The binder covers a largely hydrophobic surface of the phospholipase/carboxylesterase from Streptococcus suis: a β-strand with its backbone open for pairing, flanked by helices and loops rich in aromatic and aliphatic side chains.

Target sequence: MRLSAFLDFWQDLDIRDYRQITFVGFSNGANFIMGLLAKQSNLADNYILLHPSALDYAFPMENSRAEILFTLGQNDQLVDQVALEHLVDDWQASAFPRANLVRFDKGHFLSQDELTYVGNWYQERIDKKT

The starting design is an 88-residue minibinder: MSAFARSLRLLLAALQQRPEVDEDGEPYLLVPLGLPPPDDDDDDVVVAIDLRDGTARLVAVAAASADDERVRAKAEAAIREFNEERRR

Folding the sequences together gives this model.
């Protein structure tokens, strides 16, 4: 899917009634969300990027309030782990101070431990007191 | 069941682990993109899901392919099965 096609889809949604909005992507979907964040960092409140690649995007210098979780399978041969760690450090130091990376002892597939972690991370952010 | 539908059900189950609390009706929107494993039928799929009152409801769908109706049917089936499993 192209970024412009997603933005057209997004513009047609009435999102005003939602307390929080969360984007979740895996692999190519996570990479797509990184591209969205590089272009517009305010589309959602929470972003869950599962097993993304270390993509080189230019970002605005202004800080975002976005809560971002990156996950990495330590045995995932499709991902350059060192490059992803450096990418997340750069994101934390620039536009996304609330970005965090968590590693799991799995390869390409999502593990139950990873899904459990993600669920808890999500629940903490959809706090009913916002 | 397609890989997309299976992944969507797993995600919903993971994110809705504690649905018991007070049913205040505050809505949350979940937007999955490219669910695992993405190699099933090469669709880049976006769905928007209303998470309200401990249930999931499909509000919109888009796919990179032109067949939104097929993607919608898969998403609706997965969501229905998720909701049914929770009621047990």
């Amino acid at each position: 899917m192209r970024l412009s096609a997603f933005l057209d889809f997004w513009q047609d949604l009435d999102i005003r009634d939602y307390r929080q909005i969360t984007f979740v992507g895996f692999s190519n979907g996570a990479n797509f969300i990184m591209g969205l964040l590089a272009k517009q960092s305010n589309l959602a409140d929470n972003y869950i990027l599962l097993h993304p690649s270390a993509l080189d995007y230019a970002f605005p210098m202004e800080n975002s309030r976005a809560e971002i979780l990156f996950t990495l399978g330590q045995n995932d041969q499709l991902v350059d782990q060192v490059a992803l760690e450096h990418l997340v450090d750069d994101w934390q130091a620039s536009a996304f101070p609330r970005a965090n990376l968590v590693r799991f002892d799995k390869g390409h597939f999502l593990s139950q431990d990873e899904l459990t972690y993600v669920g808890n991370w999500y629940q903490e952010r959809i706090d009913k007191k916002t | 069941m397609s890989a997309f539908a299976r992944s969507l059900r797993l995600l919903l189950a993971a994110l809705q682990q504690r649905p018991e609390v007070d049913e205040d009706g505050e809505p949350y929107l979940l937007v999955p993109l490219g669910l695992p494993p993405p190699d099933d039928d090469d669709d880049d799929v976006v769905v928007a899901i209303d998470l309200r009152d401990g249930t999931a409801r499909l509000v919109a769908v888009a796919a990179a392919s032109a067949d939104d109706e097929r993607v919608r049917a898969k998403a609706e089936a997965a969501i229905r099965e998720f909701n049914e499993e929770r009621r047990r």

All structures and changes in binding described here are computed, and none has been confirmed by experiment.

In the starting model, L29, V31 and L33 of the binder's first strand form backbone hydrogen bonds with target Q20, T22 and V24. The binder's first helix lies against the target helix bearing L115 and Y122, while its second and third strands cover target F6 and F9. Each variant is made from the best design so far and compared with it. Mutations always refer to the binder.

## Variant 1: positions 31, 33 and 51

As a result of V31->Q, L33->T and L51->Y, much of the predicted affinity is lost. On the first strand, binder V31 rests on target W10 and F23, and binder L33 sits among target F6, F23, F32 and I33. Binder L51 only grazes target Y122. The variant cannot be placed reliably, but burying two polar side chains in this oily patch is a plausible cost.

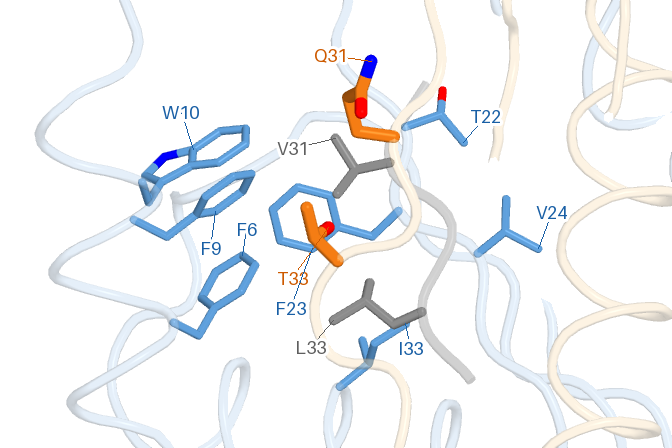
L33->T and V31->Q overlaid on the earlier pose near target F6, W10 and F23, with old side chains gray, new ones orange and target residues blue. These views use one predicted model apiece and draw its polar contacts as dashes; some don't hold up in repeat predictions, and the text doesn't count them.

## Variant 2: positions 31, 36 and 61

The variant with V31->L, P36->M and V61->K, set against the starting design, is a far weaker binder in the prediction. Binder L31 keeps its backbone pairing and reaches target F6, while binder L33 loses target F6 and F32, suggesting that the two leucines compete for room. At loop position 36, methionine gives up most of proline's contact with target F26 and L110. Position 61 stays marginal.

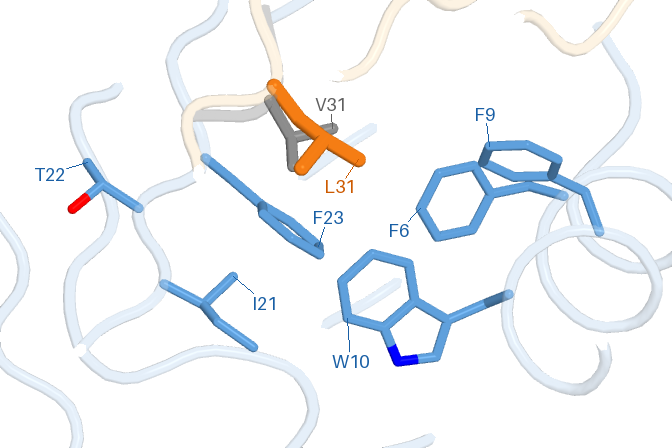
V31->L beside target F6, W10 and F23.

## Variant 3: positions 15, 26 and 29

With L15->K, E26->Y and L29->M, affinity is expected to sink far below that of the starting design. Binder L15, in the first helix, lies on target V118 and Y122, binder E26 on target R19, and binder L29 among target W10, Y18 and I21. A charged lysine seems ill suited to the first of these sites, but no dependable model of the complex is available to show what changes.

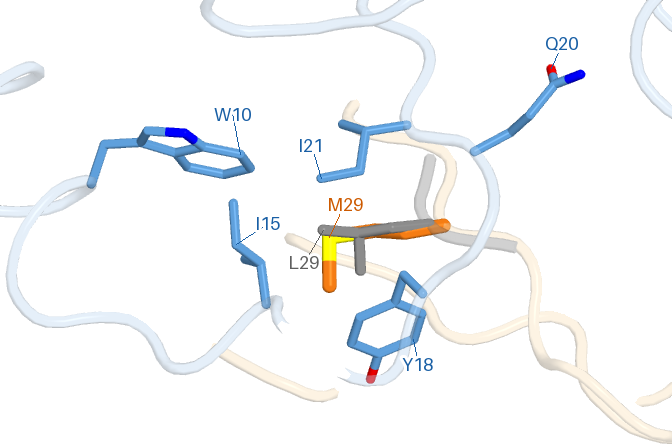
L29->M beside target W10, Y18 and I21.

## Variant 4: positions 24, 31 and 61

With D24->N, V31->F and V61->I, the binder's predicted hold on the target loosens. Positions 24 and 61 have little or no contact before or after. The ring of binder F31 adds target F9, L13 and I21 to valine's contacts, and binder D22 gains a salt bridge to target R19. However, binder L29 loses target W10 and binder L15 loses target V118. The bulkier residue may gain its contacts at the expense of the surrounding fit.

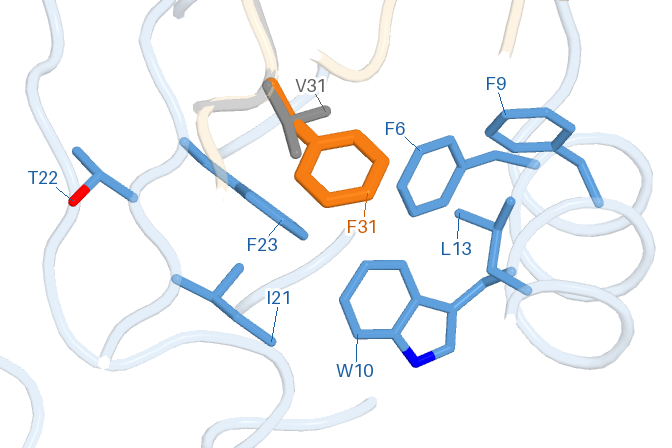
V31->F among target F9, W10, L13, I21 and F23.

## Variant 5: positions 17, 18 and 33

If Q17->E, R18->M and L33->M are engineered into the binder, the target is expected to find it an essentially unchanged partner. Binder M33 keeps all of leucine's contacts and adds target L36, as suits a flexible hydrophobic residue of similar size. In the binder's loop, M18 settles against target Q123 and E17 stays peripheral. The mutations are not carried forward.

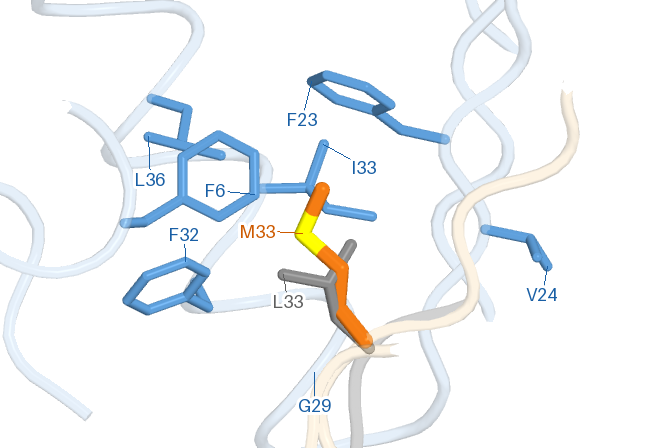
L33->M among target F6, F23, F32, I33 and L36.

## Variant 6: positions 22 and 35

As a result of D22->E and L35->Q, computed affinity falls sharply. Loop position 22 has no lasting contact in either form. On the first strand, binder Q35 actually touches target F26 more than leucine does, but binder L15 loses target V118 and binder L33 loses target F6. These modest changes do not readily explain so large a drop.

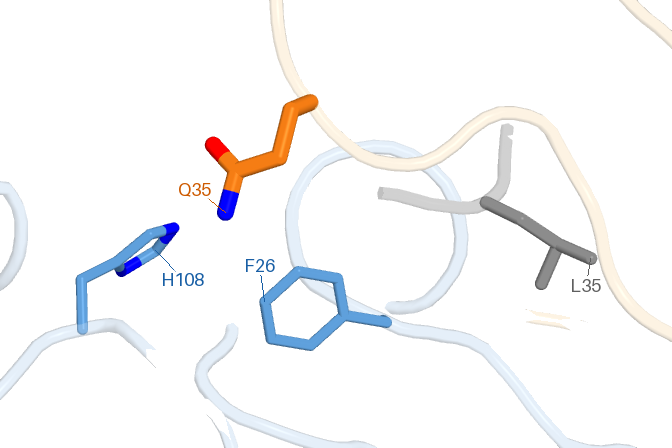
L35->Q near target F26 and H108, with the old binder overlaid on the new pose.

## Variant 7: positions 52 and 60

The variant with R52->M and A60->F is predicted to be a much weaker binder than the starting design. Binder R52 only brushes target Y18, whereas A60, on the binder's third strand, sets its methyl group against target F9. A phenyl ring may be too large for that spacing, although the variant gives no trustworthy pose in which to check.

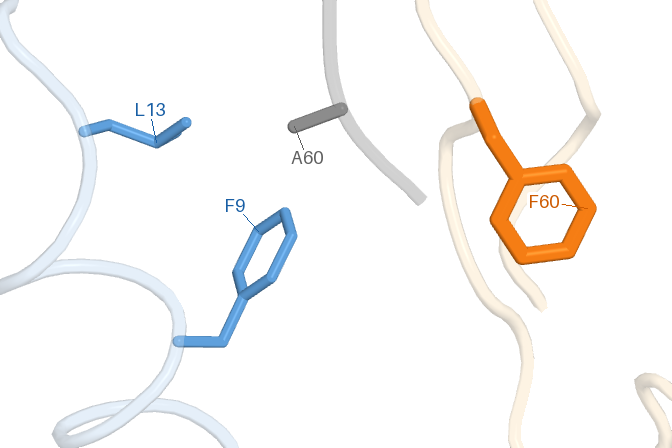
A60->F overlaid on the earlier pose beside target F9 and L13.

## Variant 8: positions 35, 60 and 62

With L35->W, A60->F and A62->L, modelled affinity drops far below that of the best design so far. Each larger strand residue touches more: binder W35 meets target V24, F26, L50 and L110, binder F60 adds target W10 and L13, and binder L62 adds target M1. Meanwhile binder L29 loses target W10 and binder V46 loses target F9. The added bulk appears to displace existing packing.

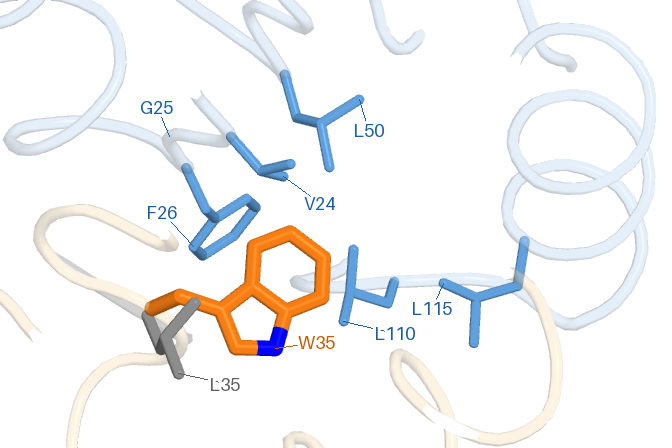
L35->W among target V24, F26, L50 and L110.

## Variant 9: positions 44 and 62

With D44->V and A62->Y, the computed hold on the target loosens greatly. Binder D44, in a loop, hydrogen-bonds to the backbone of target M1, which a valine side chain cannot do. Tyrosine puts a large ring where binder A62 meets target F9. No reliable pose emerges, and either mutation could be responsible.

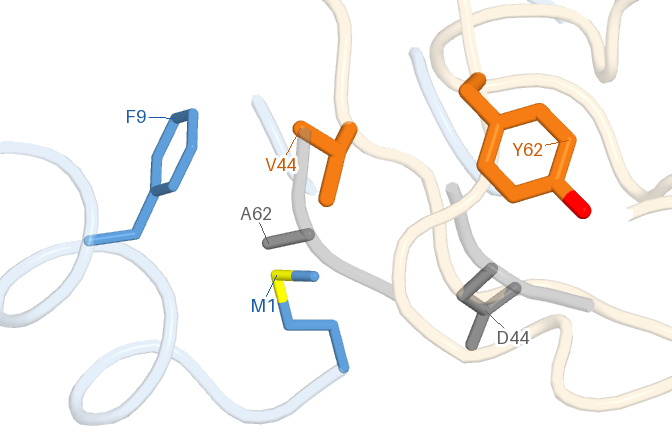
D44->V and A62->Y overlaid on the earlier pose near target M1 and F9.

## Variant 10: positions 16, 31 and 34

Introducing Q16->W, V31->F and G34->H is predicted to make the binder a looser partner. The pose shifts, and binder F31 leaves target W10 and F23 and only skims T22. Binder L30 takes over the contact with target W10 and the pairing with T22, while binder P27 loses its backbone bond to target R19. Binder H34 meets target G29, and binder W16 finds no stable contact. Phenylalanine at 31 again accompanies a disturbed fit.

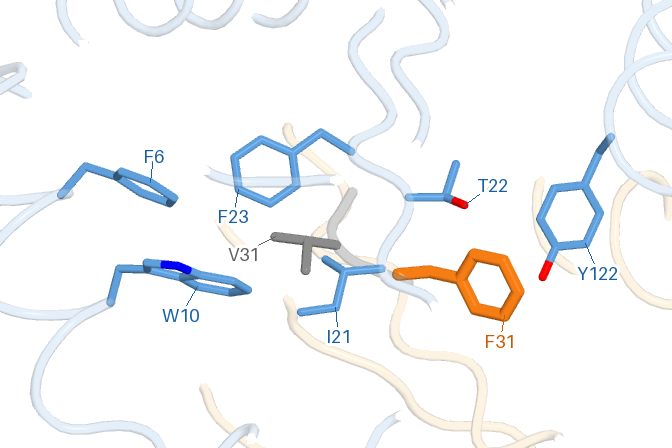
V31->F with target W10, T22 and F23.

## Variant 11: positions 14 and 28

As a result of A14->F and Y28->L, predicted affinity is gained. In the first helix, binder F14 keeps target L115 and extends to V118, which binder L15 gives up. In the loop, binder L28 stays on target Q20 and I126 but lacks tyrosine's contact with R19 and its hydrogen bond to the I126 backbone. Better hydrophobic coverage may outweigh these losses, though neither mutation is tested alone. Both are carried forward.

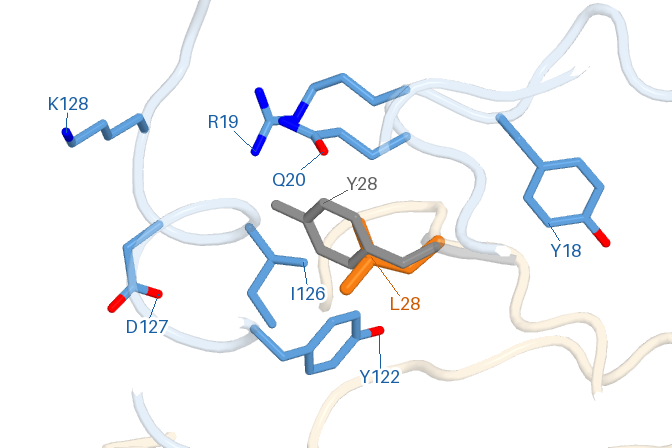
Y28->L near target R19, Q20 and I126.

## Variant 12: positions 27, 52 and 57

The variant with P27->G, R52->E and R57->Q, set against variant 11, is computed to bind far more weakly. Binder P27 lies on target Y18 and R19 and pairs with the R19 backbone, while the two binder arginines have little or no contact. The variant has no well-defined pose. Glycine removes proline's packing surface and rigidity, which may unsettle the loop leading into the first strand.

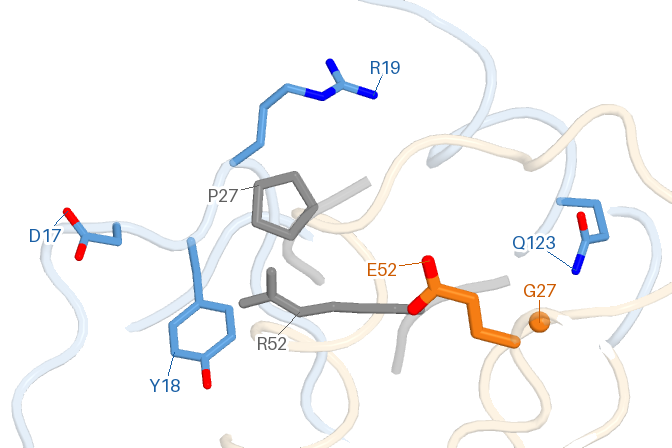
P27->G and R52->E overlaid on the earlier pose near target Y18 and R19.

## Variant 13: positions 26, 50 and 62

With E26->W, D50->F and A62->L, affinity is expected to fall far below that of variant 11. Binder E26 forms a salt bridge with target R19, and D50, on the binder's second strand, hydrogen-bonds to target Y18. Neither aromatic replacement can stand in for a carboxylate, and leucine adds bulk beside target F9. With no credible model of this complex, the causes remain uncertain.

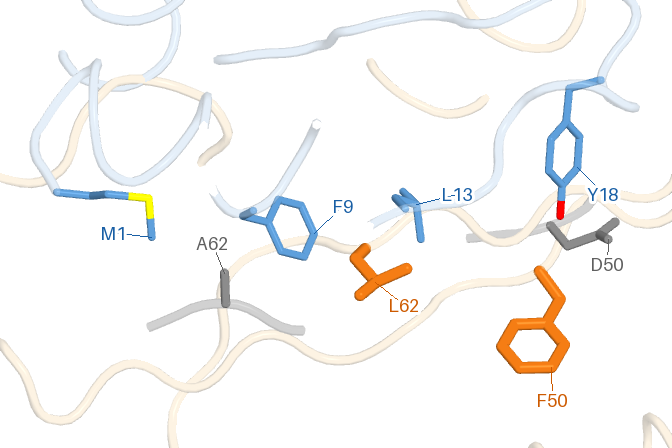
D50->F and A62->L overlaid on the earlier pose near target F9 and Y18.

## Variant 14: positions 14, 15 and 63

With F14->Q, L15->Q and A63->I, the binder's modelled hold becomes much looser. Binder F14 and L15 cover target L115, V118 and Y122, whereas neither glutamine keeps a steady contact, and the pose moves. Position 63 loses only a glancing touch on target M1. This face of the binder's helix seems to need nonpolar side chains to stay seated.

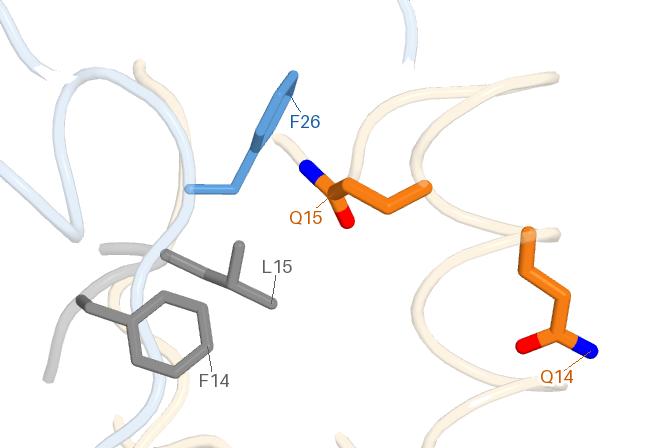
L15->Q and F14->Q with target F26, the old binder overlaid on the new pose.

## Variant 15: positions 25, 26 and 50

If G25->D, E26->P and D50->E are built in, the target is predicted to find the binder a tighter partner. Binder D25 makes a new salt bridge to target K129. Binder P26 trades the salt bridge with target R19 for packing on Y18 and R19 and a backbone hydrogen bond to R19, and it may also stiffen the loop. Binder E50 stays against target Y18 without the hydrogen bond. All three are carried forward, their separate contributions unknown.

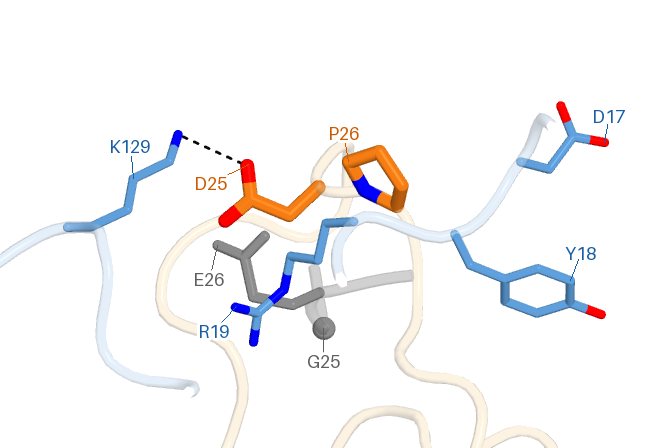
E26->P and G25->D near target Y18, R19 and K129, with the old binder overlaid on the new pose.

## Variant 16: positions 14 and 29

As a result of F14->A and L29->V, a large part of the predicted affinity of variant 15 is lost. Binder A14 still touches target L115. The greater structural change is at binder position 29, where valine leaves the pocket of target W10, Y18 and I21 for Y122 and loses the backbone pairing with Q20 and T22. Binder P27 also unpairs from target R19. The shorter, branched side chain may be unable to hold the strand in place.

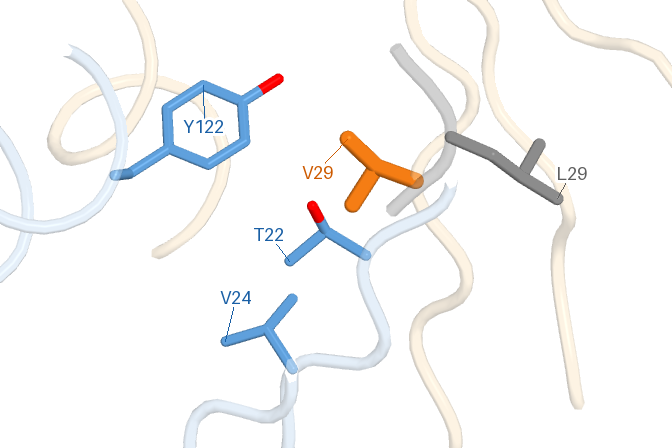
L29->V near target T22, V24 and Y122, with the old binder overlaid on the new pose.

## Variant 17: positions 10 and 43

The variant with L10->R and D43->N, set against the best design so far, is modelled as a weaker binder. In the first helix, binder L10 lightly touches target L115, and neither new residue makes a lasting contact. Elsewhere binder L30 loses target V24 and binder L33 loses target F23. The effect looks indirect, and contacts at the mutated sites do not explain it.

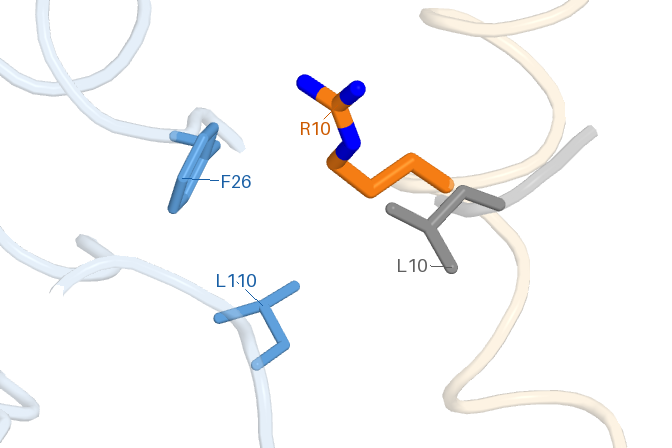
L10->R with target F26 and L110, the old binder overlaid on the new pose.

## Variant 18: positions 14, 29 and 62

With F14->A, L29->T and A62->W, predicted affinity rises above that of variant 15. Binder A14 keeps target L115. Where binder A62 meets only target F9, tryptophan spreads across R2, A5, F6, F9 and F32. Binder T29 leaves the hydrophobic pocket, lies against target Q20 and I126, and hydrogen-bonds to Y122.

The pose shifts so that the strand pairing slips by one residue: binder L30 now fills the pocket, and binder L28 pairs with target R19. Since variant 16 also has F14->A, the difference presumably comes from threonine, tryptophan or the two together. All three mutations are carried forward.

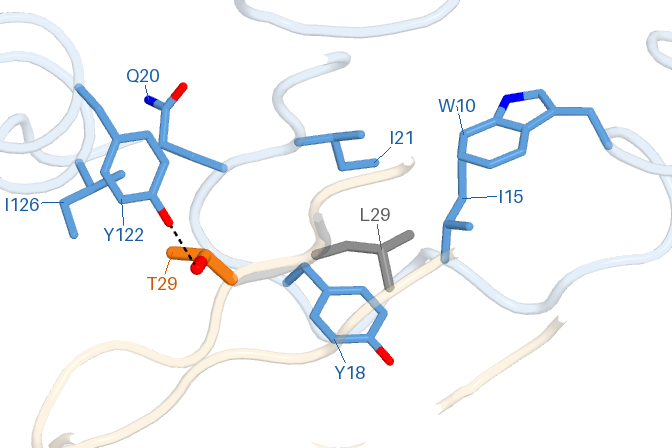
L29->T with target W10, Y18, Q20, Y122 and I126.

## Variant 19: positions 15, 51 and 64

With L15->W, L51->D and A64->M, the expected hold on the target loosens greatly relative to variant 18. Binder L15 rests on target Y122, binder L51 grazes the same ring, and binder A64, in a loop, meets target R2. The variant cannot be positioned with confidence. Tryptophan may crowd the helix contact, and aspartate may put a charge in nonpolar surroundings.

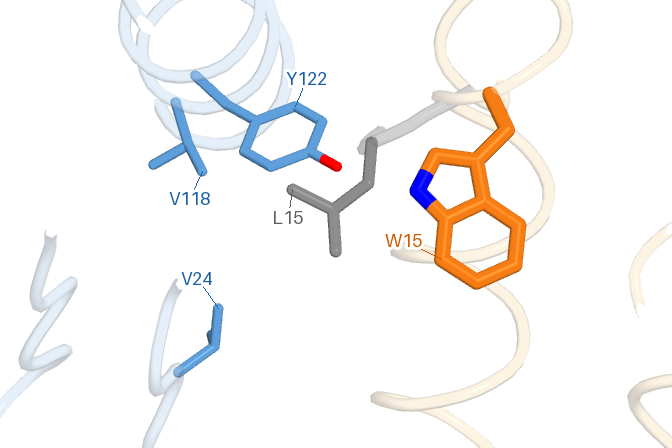
L15->W overlaid on the earlier pose near target V24, V118 and Y122.

## The final design

Variant 18 is the best overall, with a confidently modelled interface and far better predicted binding than the starting design. It carries G25->D, E26->P, Y28->L, L29->T, D50->E and A62->W, with position 14 back at alanine.

Final sequence: MSAFARSLRLLLAALQQRPEVDEDDPPLTLVPLGLPPPDDDDDDVVVAIELRDGTARLVAVWAASADDERVRAKAEAAIREFNEERRR

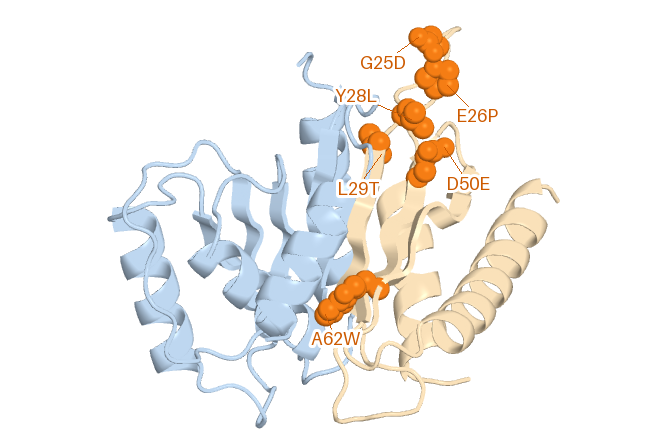
The final complex, with the target pale blue, the binder pale orange and side chains that differ from the start as orange spheres.

## What the target wants from a binder

The predictions favor a binder that pairs its backbone along target R19 to F26, here through binder L28, L30, P32 and G34, and packs medium-sized nonpolar side chains on both sides. A leucine occupies the pocket of target W10, Y18 and I21 in both the starting and final designs, first from binder position 29 and then from 30. On the other side, binder V31 covers target V24 and Y122, and binder T29 offers that tyrosine a hydroxyl group.

Around the strand, they favor a nonpolar helix face, with binder L10, L11, A14 and L15 against target L115, V24 and Y122. Target F9 is covered by a small residue at binder position 60 and, in the shifted pose, tryptophan at 62. That preference may depend on context, since variants with leucine or tyrosine at 62 fare poorly. Acidic residues suit the rim, where binder D42 and D44 form salt bridges with target R2 and binder E50 hydrogen-bonds to target Y18 in the final model. Prolines appear to suit the loop beside target R19.

Because every variant combines mutations, the things to avoid are inferences. The predictions weigh against polar residues at binder positions 14, 15, 31 and 33, larger side chains at 31 and 60, glycine at 27, and hydrophobic replacements for the acids at 44 and 50. Added bulk often touches more of the target while lowering predicted affinity, so it is best judged by the fit of the whole interface.